The target, the pentacotripeptide-repeat region of a PRORP domain-containing protein from Papaver somniferum: MSKWNCKPNVVSYSAIIDSLCKGGLVDEALVVFSEMHRDLSVVPNVVVYTSLINGLCNSGRLIEVKRLFDDMVSRRISADVKTYNCMIHGHCLHGEQEEARRYLD

The starting design, an 88-residue minibinder: SSPAEMPMSPKMIRLFRALLDFFRENPGEFGFSDDDDDDEDFFKNAEKLVKLAKEFARENFGDDAADLFSDDELRFLARLVIKILKRA

In silico complex, binder last:
């Protein structure tokens, strides 16, 4: 019995995640991302990952940034220029210049 | 730019944020601790949240705002709000 038959798409998840990240609600955005991850009909794209990475970088949560970047790569989702710029900026802002240099390439 | 799916308008995102704030201020409103008799409390809470979401839309965006949101869109928002609150 399927009283609850929602089929959100990646755009719906992405918009909510981006709004939460811009509002400083990164933990809430990670919950939505986890829900998206469990939904087999929806595959995160580079936009979703970049929103989360930017939010985590701004919060100084750089270990989680690296974990999320590695997850994106392991799923064969190609980082784009915006993703790398967020990584570079976040690591420079928090004193990780050697790590930021790795993303220039 | 958007084909048949413009799933998230700015008004829908504002509704989602308003619902999230409401439940944070009223954590007992939908009885997440009501666990004496059912496996369906998630769906019961989601349907109650859909009704509340329509009232919030009417109060915050005008009487015709409830028609801007399909029941499926409201159920999606309710699901996410509940998942966030259960984690917190």
């Amino acid at each position: 019995m399927s009283k609850w038959n929602c089929k959100p798409n990646v755009v719906s998840y992405s918009a909510i995640i981006d709004s939460l990240c811009k509002g400083g609600l990164v933990d809430e955005a990670l919950v939505v991302f986890s829900e998206m991850h469990r939904d087999l009909s929806v595959v995160p794209n580079v936009v979703v990952y970049t929103s989360l990475i930017n939010g985590l970088c701004n919060s100084g949560r750089l270990i989680e940034v690296k974990r999320l970047f590695d997850d994106m790569v392991s799923r064969r989702i190609s980082a784009d220029v915006k993703t790398y710029n967020c990584m570079i900026h976040g690591h420079c802002l928090h004193g990780e210049q050697e790590e930021a240099r790795r993303y220039l390439d | 730019s958007s084909p048949a799916e413009m799933p998230m308008s700015p008004k829908m995102i504002r509704l989602f944020r308003a619902l999230l704030d409401f439940f944070r201020e009223n954590p007992g409103e939908f009885g997440f601790s009501d666990d004496d008799d059912d496996d369906e409390d998630f769906f019961k809470n989601a349907e109650k949240l859909v009704k509340l979401a329509k009232e919030f839309a009417r109060e915050n965006f005008g009487d015709d705002a409830a028609d801007l949101f399909s029941d499926d869109e409201l159920r999606f928002l309710a699901r996410l709000v509940i998942k966030i609150l259960k984690r917190a």

The site is mostly helical. It combines a hydrophobic patch (target A15, I16, L20, V31 and V32) with polar S12, Y13 and S19, acidic E28 and E35, and a loop that includes W4, C6, K7, P8 and N9. At the start, binder helices 1 and 4 bring F16, F76, L80 and I84 to the patch, while binder R24 and R79 form salt bridges with target E28 and E35, respectively. All structures and changes in binding here are computed, not measured.

In the first step, what happens when L20V in helix 1 and I84V in helix 4 shorten two binder side chains? Predicted affinity is much lower. Binder I84 originally rests against target E28 and V31, while binder L20 only grazes target L20 and E28. The variant cannot be placed reliably on the target. Each valine removes a carbon and may loosen the packing, but this step cannot separate their effects.

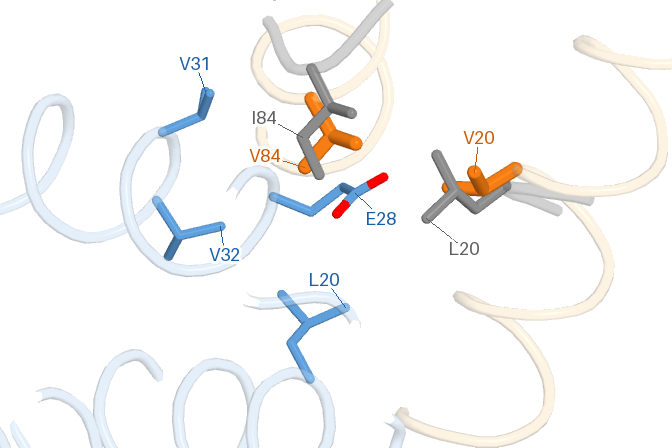
I84V and L20V are overlaid on the earlier pose, with old side chains in gray, new ones in orange and target L20, E28, V31 and V32 in blue. Dashes in these pictures mark polar contacts in a single prediction; some don't hold up in repeat predictions, and the text doesn't count them.

How does the starting design respond to F43Y in helix 2 with K83Y in helix 4? The pair is predicted to be deleterious. Before the edits, binder F43 lies against target W4 and binder K83 against target E35; afterward, the binding mode is uncertain. Losing a positive charge beside an acid could matter, as could adding a hydroxyl to an aromatic contact.

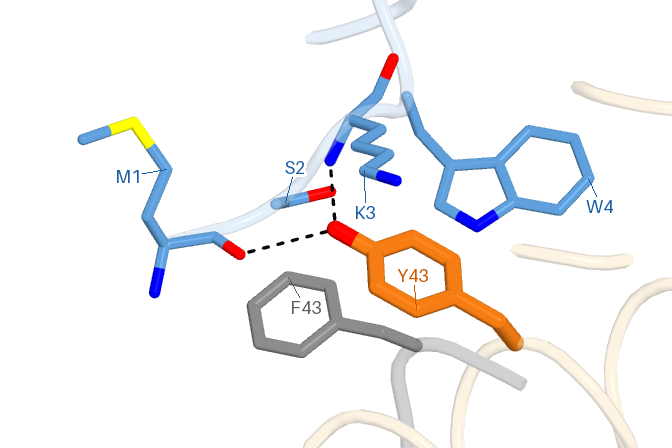
F43Y is shown with target K3 and W4.

What does I13F, in helix 1, do on its own? The predicted effect is negative. Binder I13 makes only light contact with target A15 and S19, and the phenylalanine version has no dependable placement. A light contact does not necessarily mean spare room, and a rigid ring may fit poorly here.

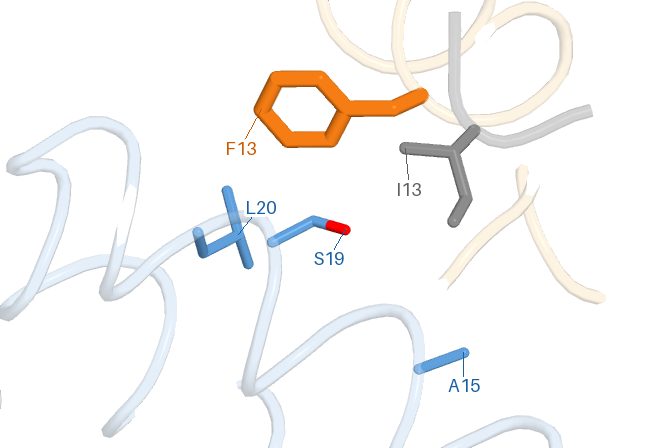
I13F appears beside target A15, S19 and L20.

Do the charge-preserving edits D72E and K83R in helix 4 make a difference? Together they are predicted to be neutral, and neither is kept. Binder D72 skims target N5 and C6, and E72 skims only C6. Binder R83 stays against target E35 and adds a salt bridge to it, but also sits near target R38. Attraction and repulsion may roughly cancel.

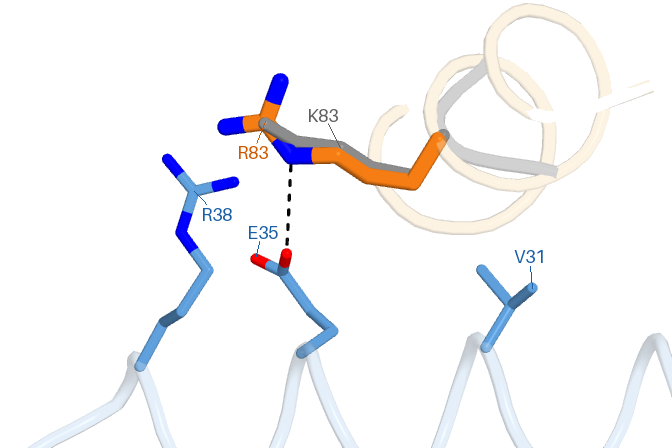
K83R is drawn with target V31, E35 and R38.

What if K83R is paired with R17F in helix 1? This is predicted to be very harmful. Binder R17 hydrogen-bonds to target S19, including its backbone, which a phenylalanine side chain cannot do. No trustworthy arrangement emerges for the variant. Since K83R is tolerated in the previous pair, suspicion falls on R17F, although it is not tested alone.

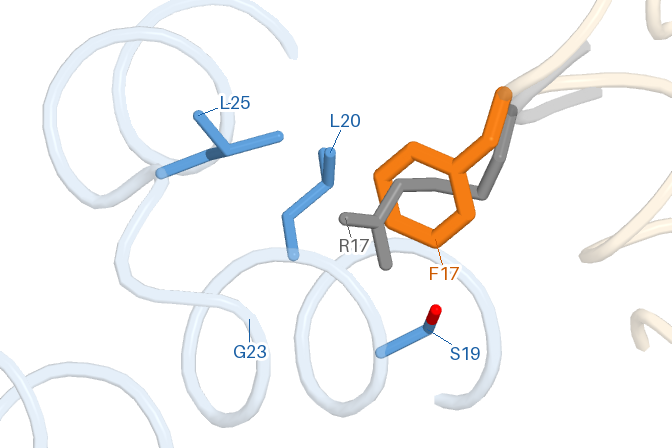
R17F is superimposed on the earlier pose near target S19, L20, G23 and L25.

How do L20F in helix 1 and L80P in helix 4 fare? The predicted effect is strongly negative. Binder L80 nestles against target I16, V32 and E35, whereas binder L20 hardly reaches the target. The variant's contacts cannot be assigned with confidence. Proline lacks the backbone hydrogen that helical hydrogen bonds use, so it may distort helix 4, and the bulk of F20 may add to the damage.

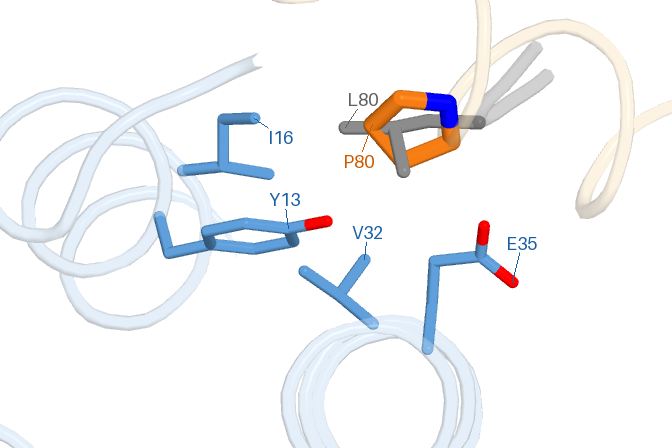
L80P is seen with target Y13, I16, V32 and E35.

What comes of S9L in helix 1? It is predicted to be beneficial and gives a new running best. Binder S9 has no consistent target contact, but L9 settles against target A15. The binder also shifts, so that its M12 meets target S12 and its M8 leaves target I16. Leucine plausibly suits the alanine's nonpolar surface better than serine does, though the shift may contribute too.

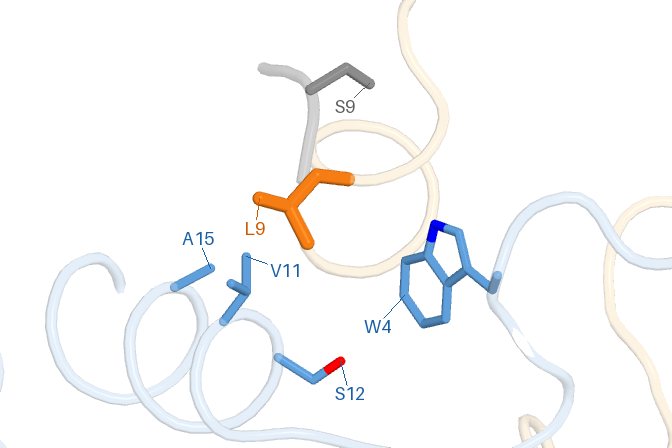
S9L is pictured with target W4, V11, S12 and A15.

With L9 in place, what do E73Q and L80K in helix 4 do? Predicted affinity is far lower. Binder E73 only brushes target W4 and C6, while binder L80 sits against target V32 and E35. The edited binder finds no convincing position. Lysine might seem a good partner for E35, but partly burying its charge beside V32 could be costly. A contribution from E73Q cannot be excluded.

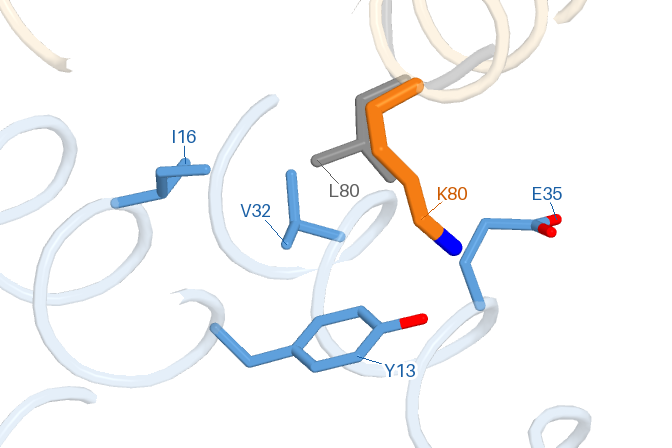
L80K is laid over the earlier pose beside target Y13, I16, V32 and E35.

How does the running best take P7I in helix 1 with F76W in helix 4? The pair is predicted to be helpful, and both edits are carried forward. Binder position 7 has no lasting target contact with either residue. Binder W76 keeps the phenylalanine's contacts with target P8, S12, Y13 and I16 and adds a hydrogen bond to Y13. Tryptophan's broad ring and NH donor offer a likely explanation, but P7I could also help by favoring the helix.

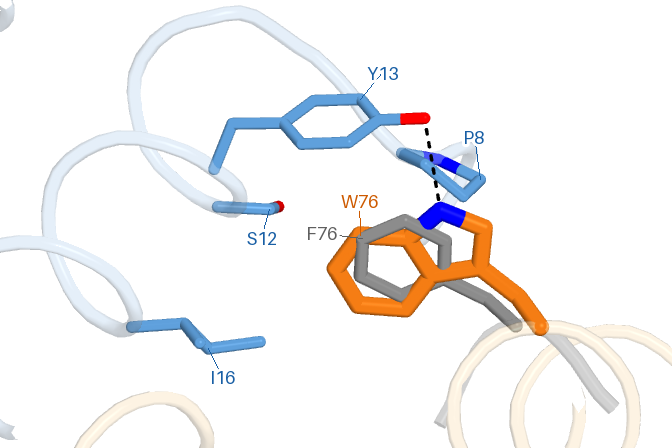
F76W is shown among target P8, S12, Y13 and I16.

What follows from R79Y and I84E, both in helix 4? They are predicted to be highly deleterious. Binder R79, though near target R38, forms a salt bridge with target E35, and binder I84 lies against target E28, V31 and V32. How the variant would sit is unclear. Tyrosine cannot keep the salt bridge, and glutamate would put a negative charge beside an acid and nonpolar valines, so either edit could be responsible.

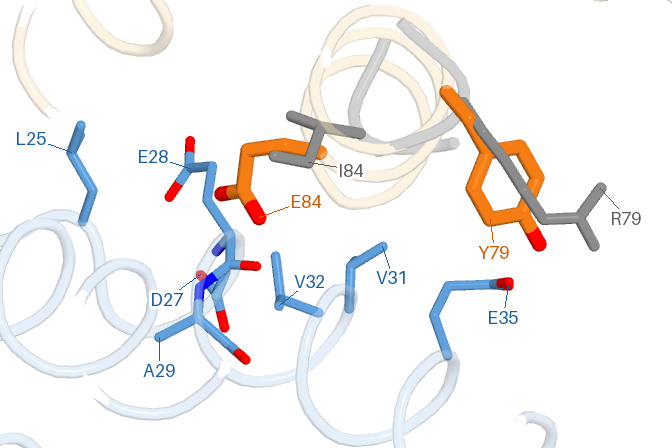
I84E and R79Y are overlaid on the earlier pose with target E28, V31, V32 and E35.

Does M8F in helix 1 change anything? It is predicted to be neutral and is not adopted. In this comparison, neither methionine nor phenylalanine holds a steady contact with the target, so the ring probably has little to act on.

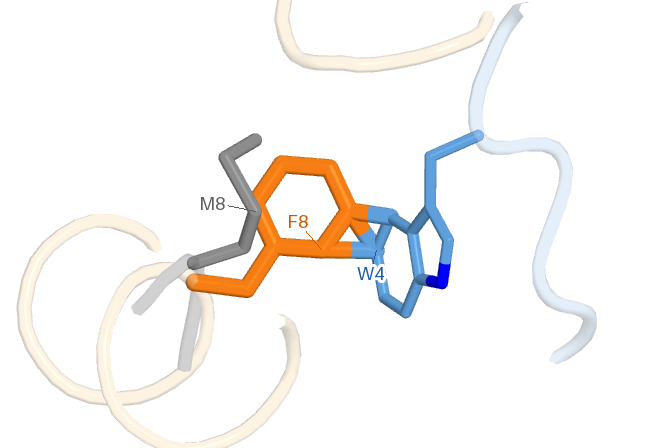
M8F is drawn with target W4.

What about D64E in helix 3? Predicted affinity is about the same, and the running best stands. Neither acid engages the target consistently, and the edit adds length without changing charge.

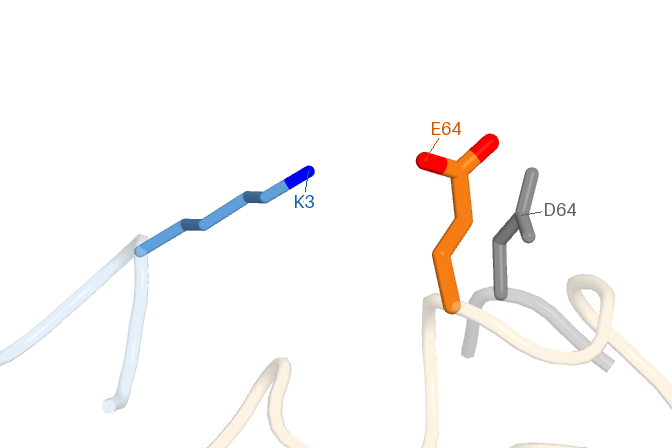
D64E appears with target K3.

What results from combining F16Y in helix 1 with K83R in helix 4? The predicted effect is negative, and large. Binder Y16 still meets target I16 and L20, as F16 does. In the running best, binder K83 already forms a salt bridge with target E35 near target R38; R83 keeps that arrangement but loses the packing against E35. Elsewhere, binder M12 gains contact with target W4, and binder A88 with target E28. These contacts do not explain so large a drop. One possibility is the cost of burying tyrosine's hydroxyl in a hydrophobic patch.

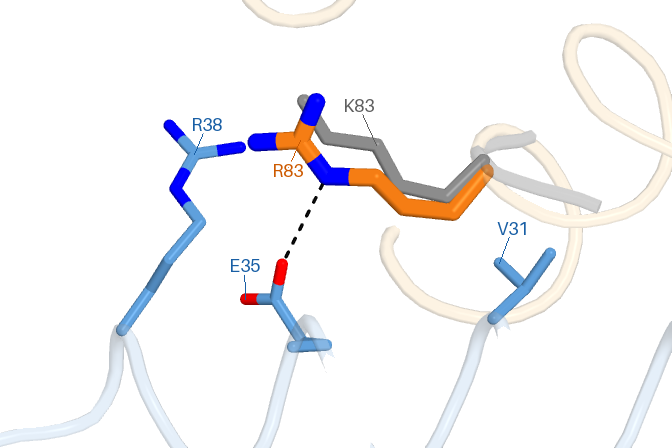
K83R is pictured beside target V31, E35 and R38.

How does I84V in helix 4 behave by itself? It is predicted to be harmless, but is not kept. Binder V84 still touches target E28 and V31 while losing V32. Binder L9 gains contact with target S12, and binder R87 forms a salt bridge with target E35 close to target R38. This suggests that the first step's loss comes from L20V or from the combination, although the background has since changed.

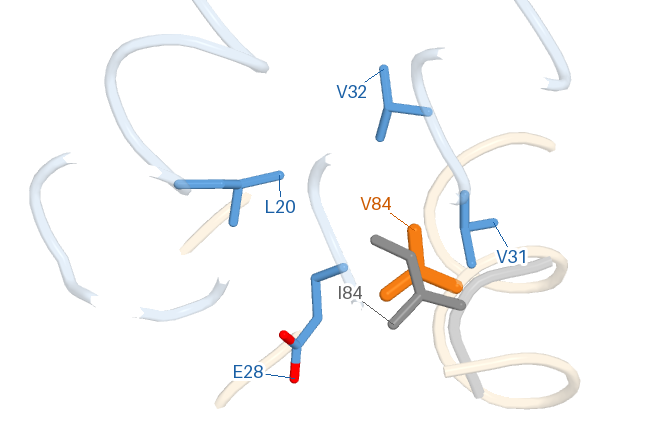
I84V is shown with target L20, E28, V31 and V32.

What do R17H in helix 1 and E73Y in helix 4 do together? Predicted affinity is higher, and both join the running best. Binder H17 retains a hydrogen bond to target S19, though the bond to its backbone is lost. Where binder E73 merely grazes target C6, Y73 lies along C6, K7 and P8, and binder L68 now reaches target W4. Fuller coverage of the loop by an aromatic ring is a plausible reason, but neither edit is isolated.

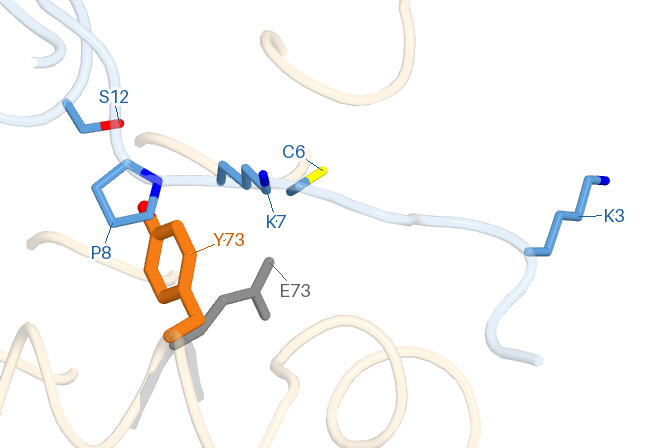
E73Y is seen alongside target C6, K7 and P8.

On this background, what is the effect of D64E in helix 3? It is again predicted to be neutral, and D64 stays. Neither side chain makes a persistent contact with the target.

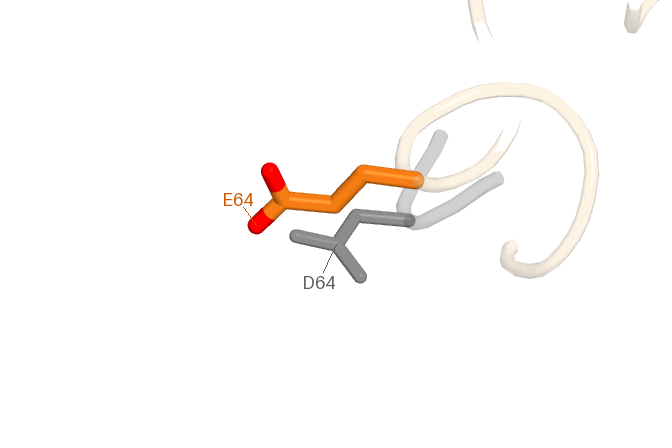
D64E is shown with no target residue near enough to draw.

How do E5K and L20I, both in helix 1, turn out? They are predicted to be harmful and are discarded. Binder E5 hydrogen-bonds to target N9, whereas K5 only skims target W4. Binder L20's faint contact with target L20 fades with isoleucine. Meanwhile, binder D67 meets target K3, and binder K83 comes near the like charge of target R38. The lost hydrogen bond and the altered shape at position 20 are both possible causes.

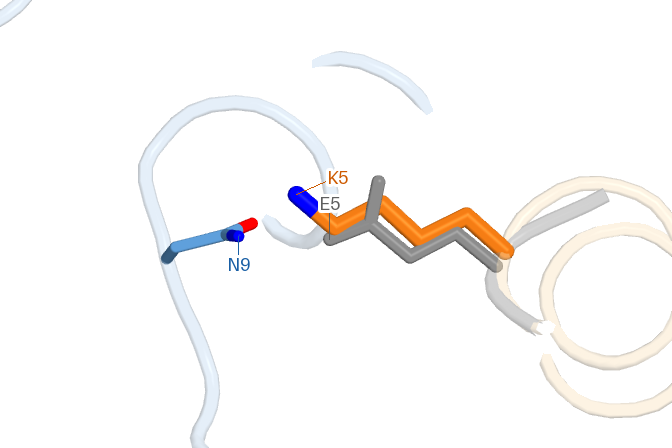
E5K is drawn with target N9.

The best design overall carries P7I, S9L, R17H, E73Y and F76W, and its predicted affinity is much higher than that of the start: SSPAEMIMLPKMIRLFHALLDFFRENPGEFGFSDDDDDDEDFFKNAEKLVKLAKEFARENFGDDAADLFSDDYLRWLARLVIKILKRA

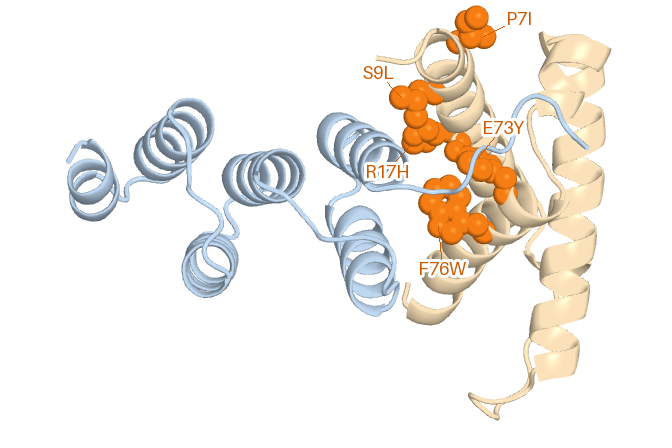
The whole final complex has the target in pale blue, the binder in pale orange and the side chains that differ from the start as orange spheres.

The predictions favor a binder that covers the target's hydrophobic patch with helices 1 and 4 and extends onto the neighboring loop. In the confidently modelled final interface, helix 1 supplies nonpolar side chains: L9 now on target V11, M12 on target S12 and I16, I13 on target A15 and S19, and F16 on target I16 and L20. Helix 4 supplies aromatics, with Y73 along the target loop and W76 packing against and hydrogen-bonding to target Y13. It also has leucine at 80 and a branched hydrophobic residue at 84, where valine is tolerated. Among polar contacts, the favored design pairs binder E5 with target N9, a hydrogen-bonding residue at binder 17 with target S19, binder R24 with target E28, and binder K83 with target E35.

The predictions disfavor phenylalanine at binder position 13. Less certainly, because the edits come in pairs, they argue against a hydroxyl at 16, a nonpolar ring at 17, proline or lysine at 80, an acid at 84, and tyrosine at 43, 79 or 83. Every pair that replaces binder L20 also fares worse, so leucine is the safer choice there despite its slight contact with the target.